# Exploring a minibinder for a bacterial DNA methyltransferase

The target was a DNA methyltransferase from bacteria, possibly a single domain of it.

Target sequence: MTKLYNLKRQKQTRRRLRRDRTKAEAILWSRLRNRQLGYKFRRQYGIGKYVVDFCCPSVKLVVELDGGIHNSPEQAIKDRRRQKFLEDLGLRVKRYLNKDVASNLDDVLKDLFKVCKDLSVGEE

Starting binder: QDEEEIEKEALRLAFDFADLRDELDDDEAEEFKNMLFHVILYLILKGKLNIDDYSRKERRKIVFKEYKKEYPDNPKFNKLIEKKQ

Backbone model:
Amino acid sequence: MTKLYNLKRQKQTRRRLRRDRTKAEAILWSRLRNRQLGYKFRRQYGIGKYVVDFCCPSVKLVVELDGGIHNSPEQAIKDRRRQKFLEDLGLRVKRYLNKDVASNLDDVLKDLFKVCKDLSVGEE
Amino acid sequence: QDEEEIEKEALRLAFDFADLRDELDDDEAEEFKNMLFHVILYLILKGKLNIDDYSRKERRKIVFKEYKKEYPDNPKFNKLIEKKQ
Repeated sequence: MTKLYNLKRQKQTRRRLRRDRTKAEAILWSRLRNRQLGYKFRRQYGIGKYVVDFCCPSVKLVVELDGGIHNSPEQAIKDRRRQKFLEDLGLRVKRYLNKDVASNLDDVLKDLFKVCKDLSVGEE
Repeated sequence: QDEEEIEKEALRLAFDFADLRDELDDDEAEEFKNMLFHVILYLILKGKLNIDDYSRKERRKIVFKEYKKEYPDNPKFNKLIEKKQ
């Protein structure tokens, strides 16, 4: 009973987190698409074996949305490997909490614009 | 591994071509990205391209020449290449 109940609660939690992530992705995409910040973003962008939430390839920027949930040590290792792989390609990785996208969107967009601008100036 | 490092170099160089895809929809952009990655990977494996020995402009010329040779029947993407030269 306890084991089965814990599995059902974990499944409900994963479903809720998936919905919240998808909503935050839709919110941010609604403001990134069509070059609204002056840069071409793509969503669900493939980079080797990884698929990232958003990428602005011309300035080498990856954007990842994060639920803020504490992960196991093994998941933390996988996250570090992913980060290092992307950074080894010369990519800048910016992470935003889903909550910030939902509640502080203008600050997120300001930060993204500044990062894109700074990365553009470094392009030569 | 050597294979991973070669893949990383090809991926790194492929970002030099992102401007070509700006006006493509997601499906077309993914197709063109994969074609360019394949060409870049081939050139690295043949010793005809690497990040250190060529300028960005030289790398683009080398890749465009090989792309047109490998994919001569893709006028849409060849037109994009001509626009950005």

All structures and outcomes here come from computed predictions, and no affinity was measured.

## 1. D19K

Asp19, in the binder's first helix, had no consistent contact with the target. The D19K variant was predicted to perform better than the starting design and became the parent, the design that later variants built on.

Lys19 rested against the target's Ser58. Binder Glu23 gained a salt bridge to target Arg35, and binder Arg56 gained one to target Glu123, though it also neared the like-charged Lys60. Removing an acid near the target's acidic tail may have helped.

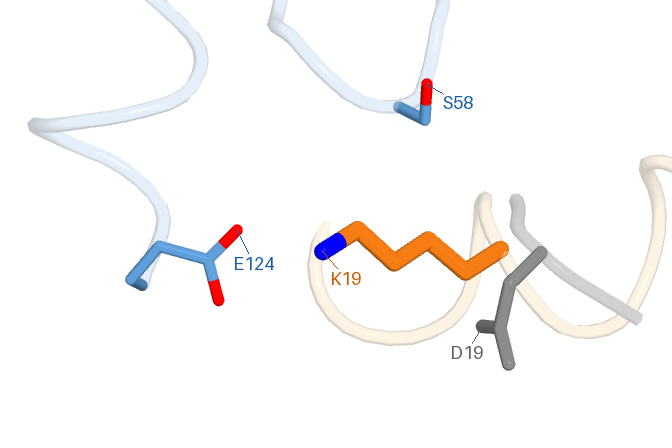
D19K beside target Ser58 and Glu124, with the old side chain gray, the new one orange and target residues blue. The close-ups each come from a single predicted structure, whose polar contacts are dashed; a bond that most other predictions lack is treated as absent in the text.

## 2. K8Y+D22M

Binder Lys8 lay against target Phe85 and Leu89 and formed a salt bridge with Asp88. Binder Asp22 touched target Lys40 and made a backbone hydrogen bond to Arg35. There was reason to expect much weaker binding from K8Y+D22M.

No reliable pose emerged. Each replacement removed a charge beside an oppositely charged target residue, so either could have been responsible.

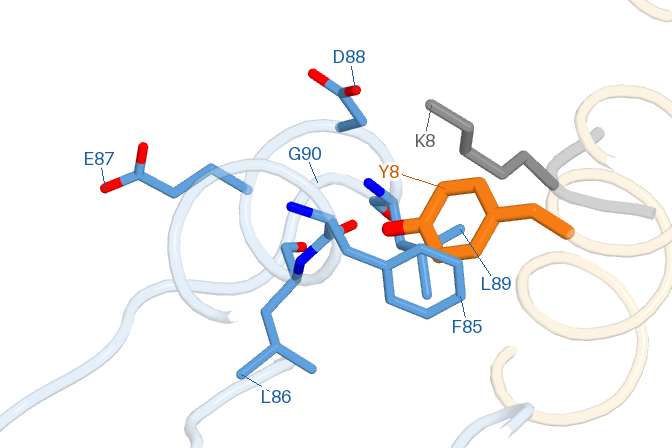
K8Y overlaid on the parent's pose, near target Phe85, Asp88 and Leu89.

## 3. L11I+R12N

In the binder's first helix, Leu11 touched target Phe85 and Leu89, while Arg12 leaned on Leu89. The predicted effect of L11I+R12N was to weaken binding.

Ile11 reached only Leu89, Asn12 hydrogen-bonded to target Lys60 instead, and binder Phe15 lost target Ile47. The new hydrogen bond probably did not repay the lost nonpolar packing.

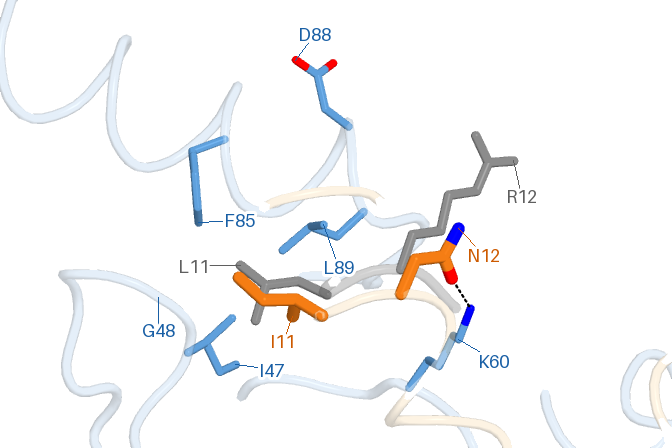
L11I+R12N with target Ile47, Lys60, Phe85 and Leu89.

## 4. S55T

Ser55 sat in a binder loop with no lasting target contact. The computed verdict on S55T was that binding held about steady.

Thr55 did not engage the target either, which likely explains why an extra methyl group mattered little. The parent was kept.

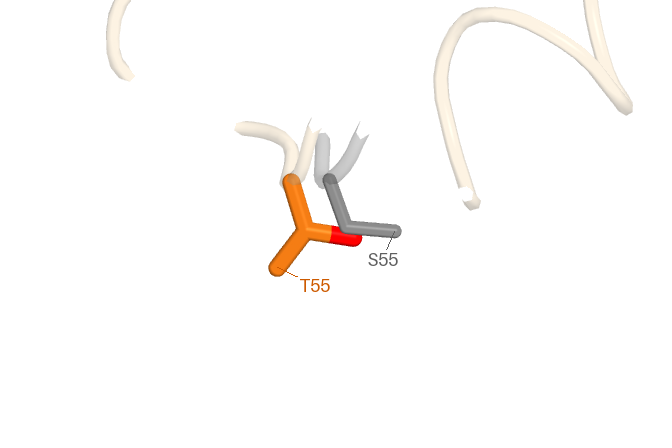
S55T, with no target residue close enough to draw.

## 5. D16S+E23Q

Binder Asp16 only grazed target Lys60, while binder Glu23 formed a salt bridge with target Arg35. The D16S+E23Q variant was predicted to perform far worse than the parent.

Neither new side chain held a contact, and binder Arg56 lost its bridge to target Glu123. Removing two acids from a helix facing basic residues plausibly reduced attraction, though their separate costs are unknown.

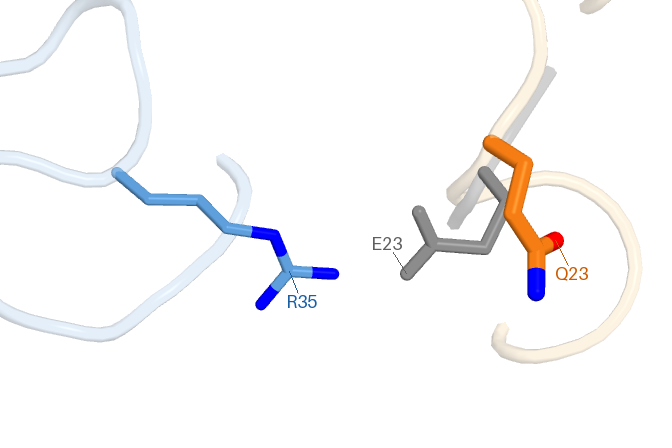
E23Q near target Arg35.

## 6. K8P+A29R

This variant replaced binder Lys8, which met target Phe85, Asp88 and Leu89, and second-helix Ala29, which brushed target Arg42. K8P+A29R was expected to make binding much weaker.

The complex could not be modelled with confidence. Proline tends to disrupt helices, and Arg29 may have faced repulsion from the target's arginine.

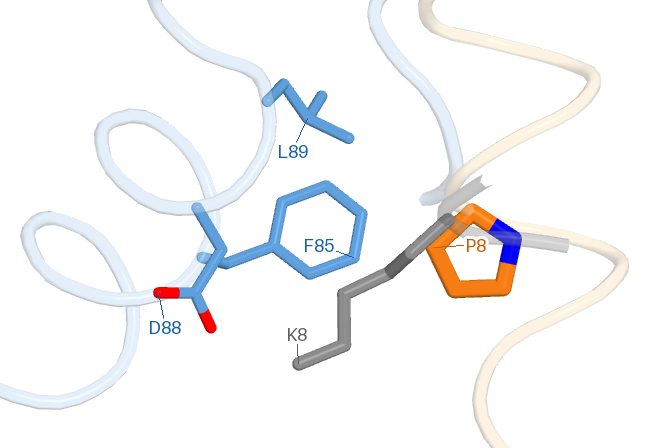
K8P overlaid on the parent's pose, near target Phe85, Asp88 and Leu89.

## 7. L11A+K19M

Binder Leu11 covered target Phe85 and Leu89, and binder Lys19 lay against target Ser58. In the model, L11A+K19M weakened binding sharply.

The variant had no dependable pose. Alanine is probably too short to cover that hydrophobic patch, but the simultaneous loss of Lys19's charge prevents assigning blame.

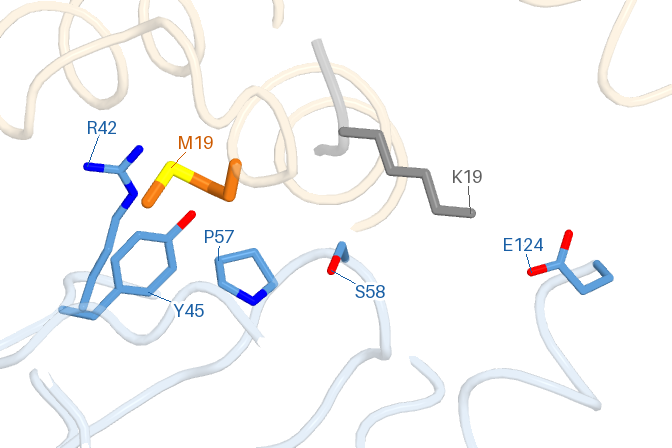
K19M overlaid on the parent's pose, near target Pro57, Ser58 and Glu124.

## 8. F15K+D16A

Binder Phe15 nestled among target Ile47, Pro57, Lys60 and Leu91, and neighboring Asp16 lightly touched Lys60. The predicted verdict on F15K+D16A was much worse binding.

The binder's placement became uncertain. Lys15 would bring a positive charge into a largely nonpolar site beside target Lys60, just as D16A removed a nearby negative one.

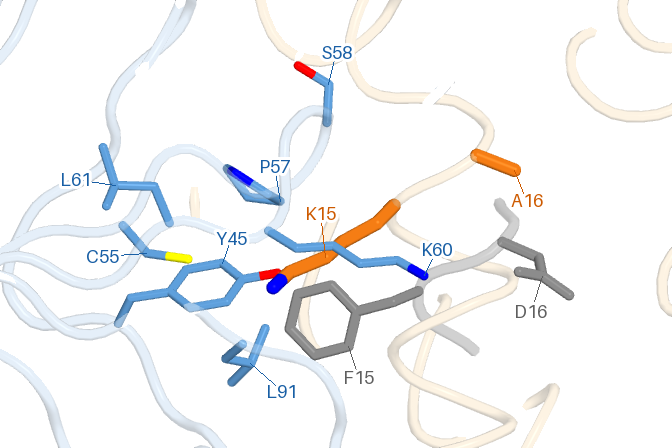
F15K+D16A overlaid on the parent's pose, near target Tyr45, Pro57, Lys60 and Leu91.

## 9. E7M+K19R

Binder Glu7 skimmed target Gly48, and binder Lys19 rested on target Ser58. The E7M+K19R variant was predicted to fare far worse than the parent.

Met7 found no stable partner. Arg19 touched target Pro57, hydrogen-bonded to the Ser58 backbone and formed a salt bridge with Glu123, but also pressed against positively charged Lys60. The helix gained some contacts while binder Lys8, Phe15 and Ala18 lost target Leu89, Ile47 and Pro57, respectively. The bulkier arginine may have shifted it, although E7M could also have contributed.

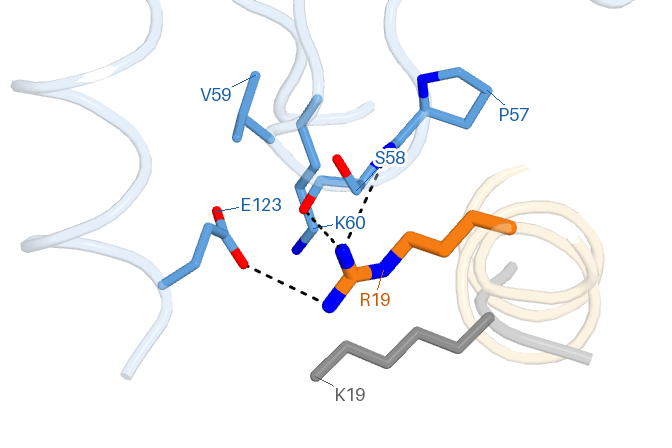
K19R with target Pro57, Ser58, Lys60 and Glu123, the parent overlaid on the variant's pose.

## 10. A18G

The methyl group of binder Ala18 sat against target Pro57. There was reason to expect weaker binding from A18G.

Gly18 only brushed target Pro57 and Ser58. Binder Phe15 picked up target Tyr45 and Cys55, but binder Leu11 lost Phe85 and binder Glu23 lost its bridge to Arg35. Leaving Pro57 less covered was a plausible cost.

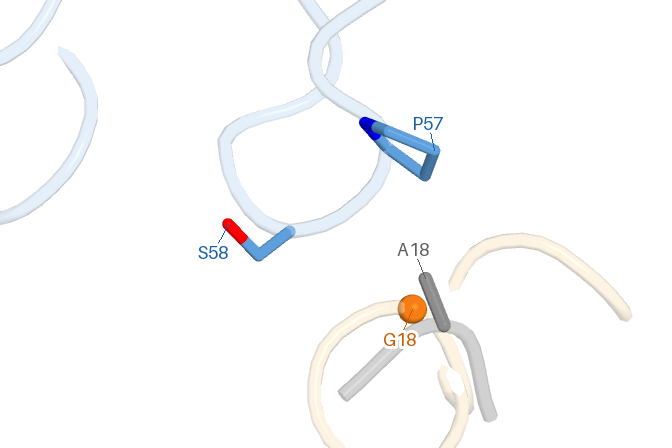
A18G beside target Pro57 and Ser58.

## 11. A18G+R21L

Here the replacement of binder Ala18, which touched target Pro57, was joined by one at binder Arg21, which hydrogen-bonded to target Tyr45 and made a backbone hydrogen bond to Arg42. A18G+R21L was predicted to strengthen binding, and this variant became the parent.

Leu21 kept the backbone bond and settled onto Pro57, which Gly18 hardly touched. Binder Lys33 gained contact with target Tyr45, while the bridge from binder Glu23 to target Arg35 disappeared. Since A18G alone was unfavorable, R21L evidently made the difference, probably by covering Pro57 and removing a positive charge near Arg42. Whether leucine needed the room left by glycine was not tested.

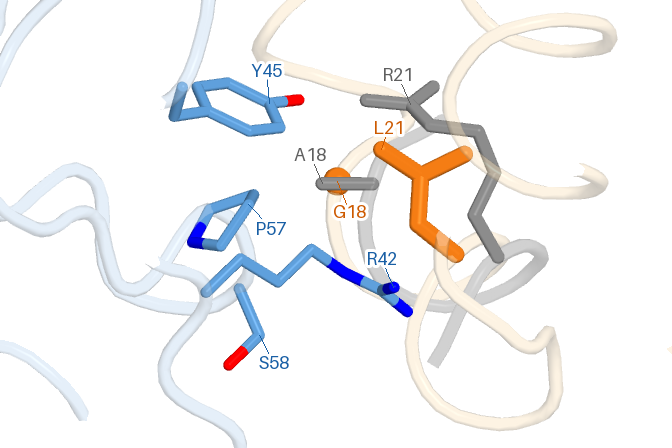
A18G+R21L with target Arg42, Tyr45, Pro57 and Ser58.

## 12. K8D

In the new parent, binder Lys8 still lay across target Phe85 and Leu89 and paired with Asp88. The computed verdict on K8D was worse binding.

Asp8 made only glancing contact with Phe85 and Leu89, and the salt bridge was gone. A short acid probably suits this spot poorly, offering little nonpolar surface and the same charge as target Asp88.

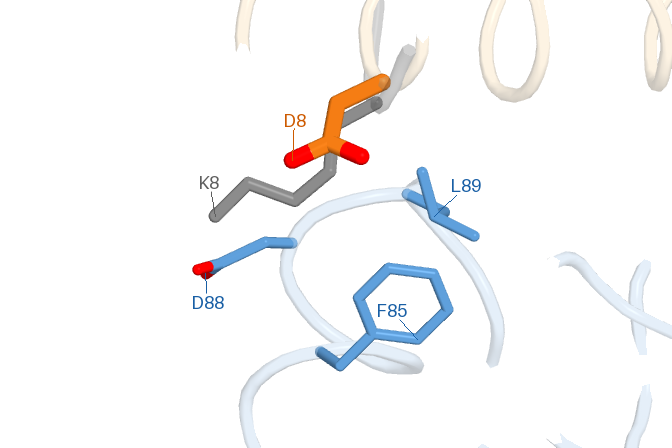
K8D beside target Phe85, Asp88 and Leu89.

## 13. K8A+D22E

This variant changed binder Lys8, at the target's Phe85, Asp88 and Leu89 patch, and binder Asp22, which met target Arg35 and Lys40. K8A+D22E was predicted to perform far worse than the parent.

Ala8 scarcely reached Leu89. Glu22 formed a salt bridge with Arg35 and a hydrogen bond with target Ser58, but gave up the backbone bond and the Lys40 contact. The new polar contacts apparently could not offset the losses at both positions.

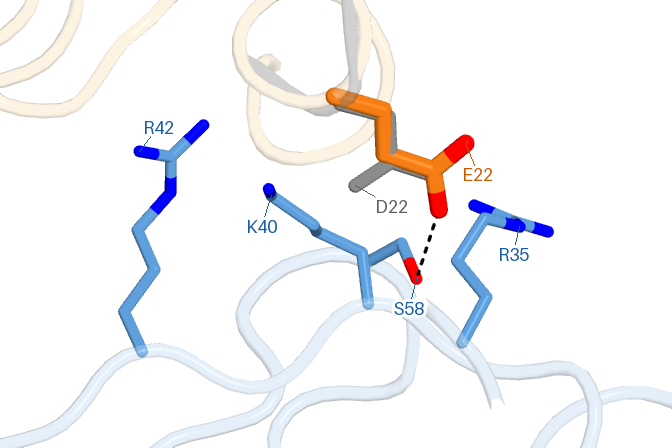
D22E with target Arg35, Lys40, Arg42 and Ser58.

## 14. K8R+L21D

Binder Lys8, the partner of target Asp88, was replaced along with binder Leu21, which covered target Pro57 and made the backbone bond to Arg42. Much weaker binding was expected from K8R+L21D.

No trustworthy pose was found. Arginine preserved the charge at position 8, whereas aspartate put a charge where leucine had met a nonpolar ring. That makes L21D the likelier cause, though it was not isolated.

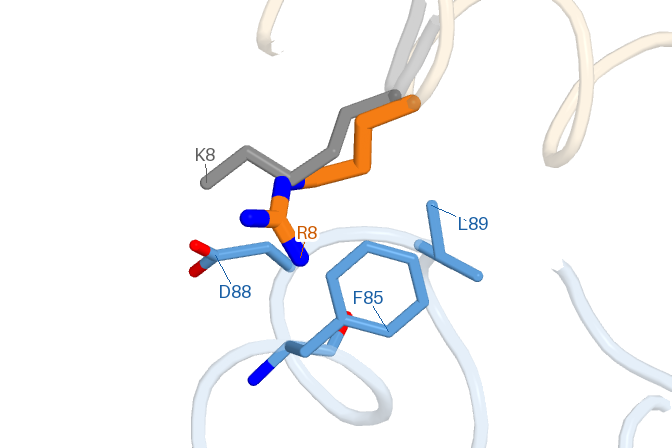
K8R overlaid on the parent's pose, near target Phe85, Asp88 and Leu89.

## 15. H38N

His38, in the binder's second helix, had no persistent target contact. H38N was predicted to leave binding roughly as it was.

Asn38 also stayed out of the interface, consistent with a position that contributes little directly. The parent was retained.

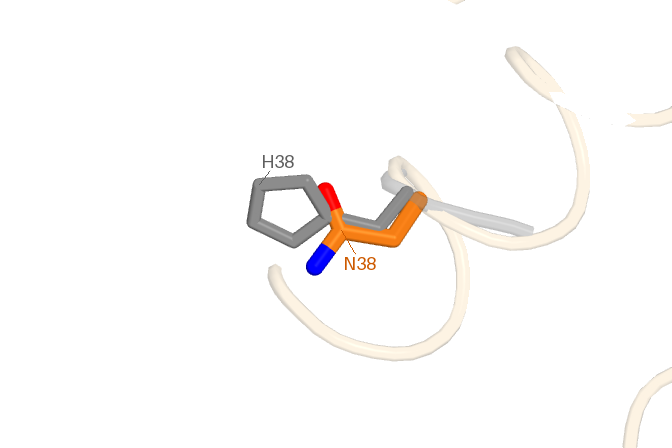
H38N, with no target residue near enough to show.

## 16. K8R+F15L

Binder Lys8 met target Phe85, Asp88 and Leu89, while binder Phe15 touched target Tyr45, Ile47, Pro57, Lys60 and Leu91. The predicted verdict on K8R+F15L was essentially unchanged binding, and the parent stayed.

Arg8 merely grazed Leu89, and Leu15 lay against Leu89 and Leu91. The contacts do not explain why so much could be lost at no clear cost, though position 15 did remain hydrophobic.

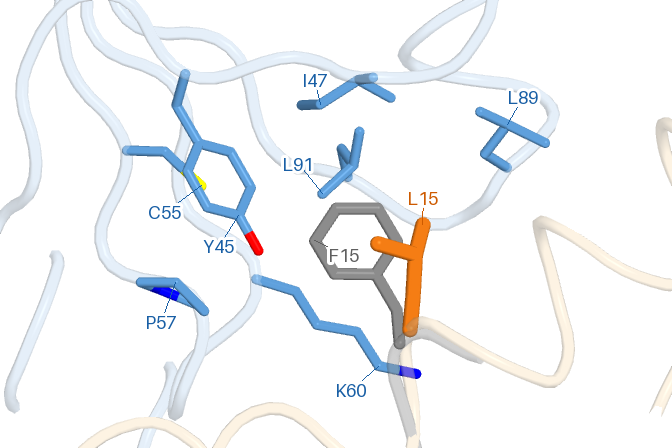
F15L with target Tyr45, Ile47, Pro57, Lys60, Leu89 and Leu91.

## What this target wants from a binder

The best design was variant 11, carrying A18G+D19K+R21L. It had a confidently modelled interface and was predicted to bind far better than the starting design.

Final binder: QDEEEIEKEALRLAFDFGKLLDELDDDEAEEFKNMLFHVILYLILKGKLNIDDYSRKERRKIVFKEYKKEYPDNPKFNKLIEKKQ

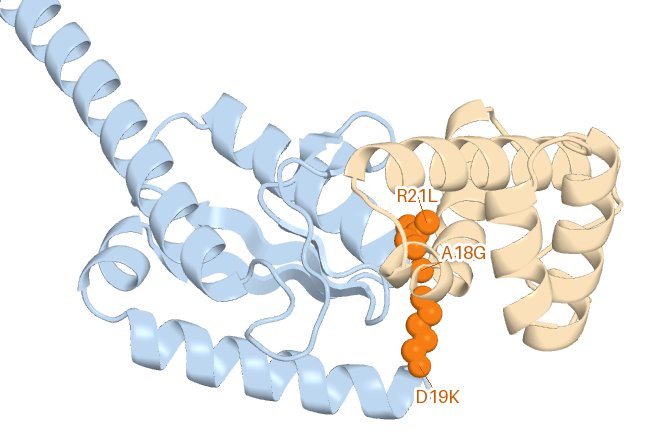
The final complex, with the target pale blue, the binder pale orange and side chains that differ from the start as orange spheres.

The predictions favor a first helix that lays nonpolar surface along the target. That means leucine at binder position 11 against target Phe85 and Leu89, phenylalanine or perhaps leucine at 15 near target Leu91, and leucine at 21 on target Pro57. Glycine at 18 was favored only alongside Leu21.

Around this core, they favor a long, positive side chain at binder position 8 and lysine at 19, which ultimately paired with target Glu124. The final model also had binder Asp16, Asp22 and Asp26 meeting target Lys60, Arg35 and Arg42, respectively, and backbone hydrogen bonds from binder Leu21 and Leu24 to Arg42. Binder Arg12, Lys33 and Arg56 added contacts with target Leu89, Tyr45 and Glu123, in that order. Positions 38 and 55 tolerated the mild changes tried.

The predictions argue against an acid at binder position 8. More tentatively, since these changes came in pairs, they disfavor proline in the first helix, alanine at 8 or 11, lysine at 15, aspartate at 21, and removing the acids that face the target's basic residues.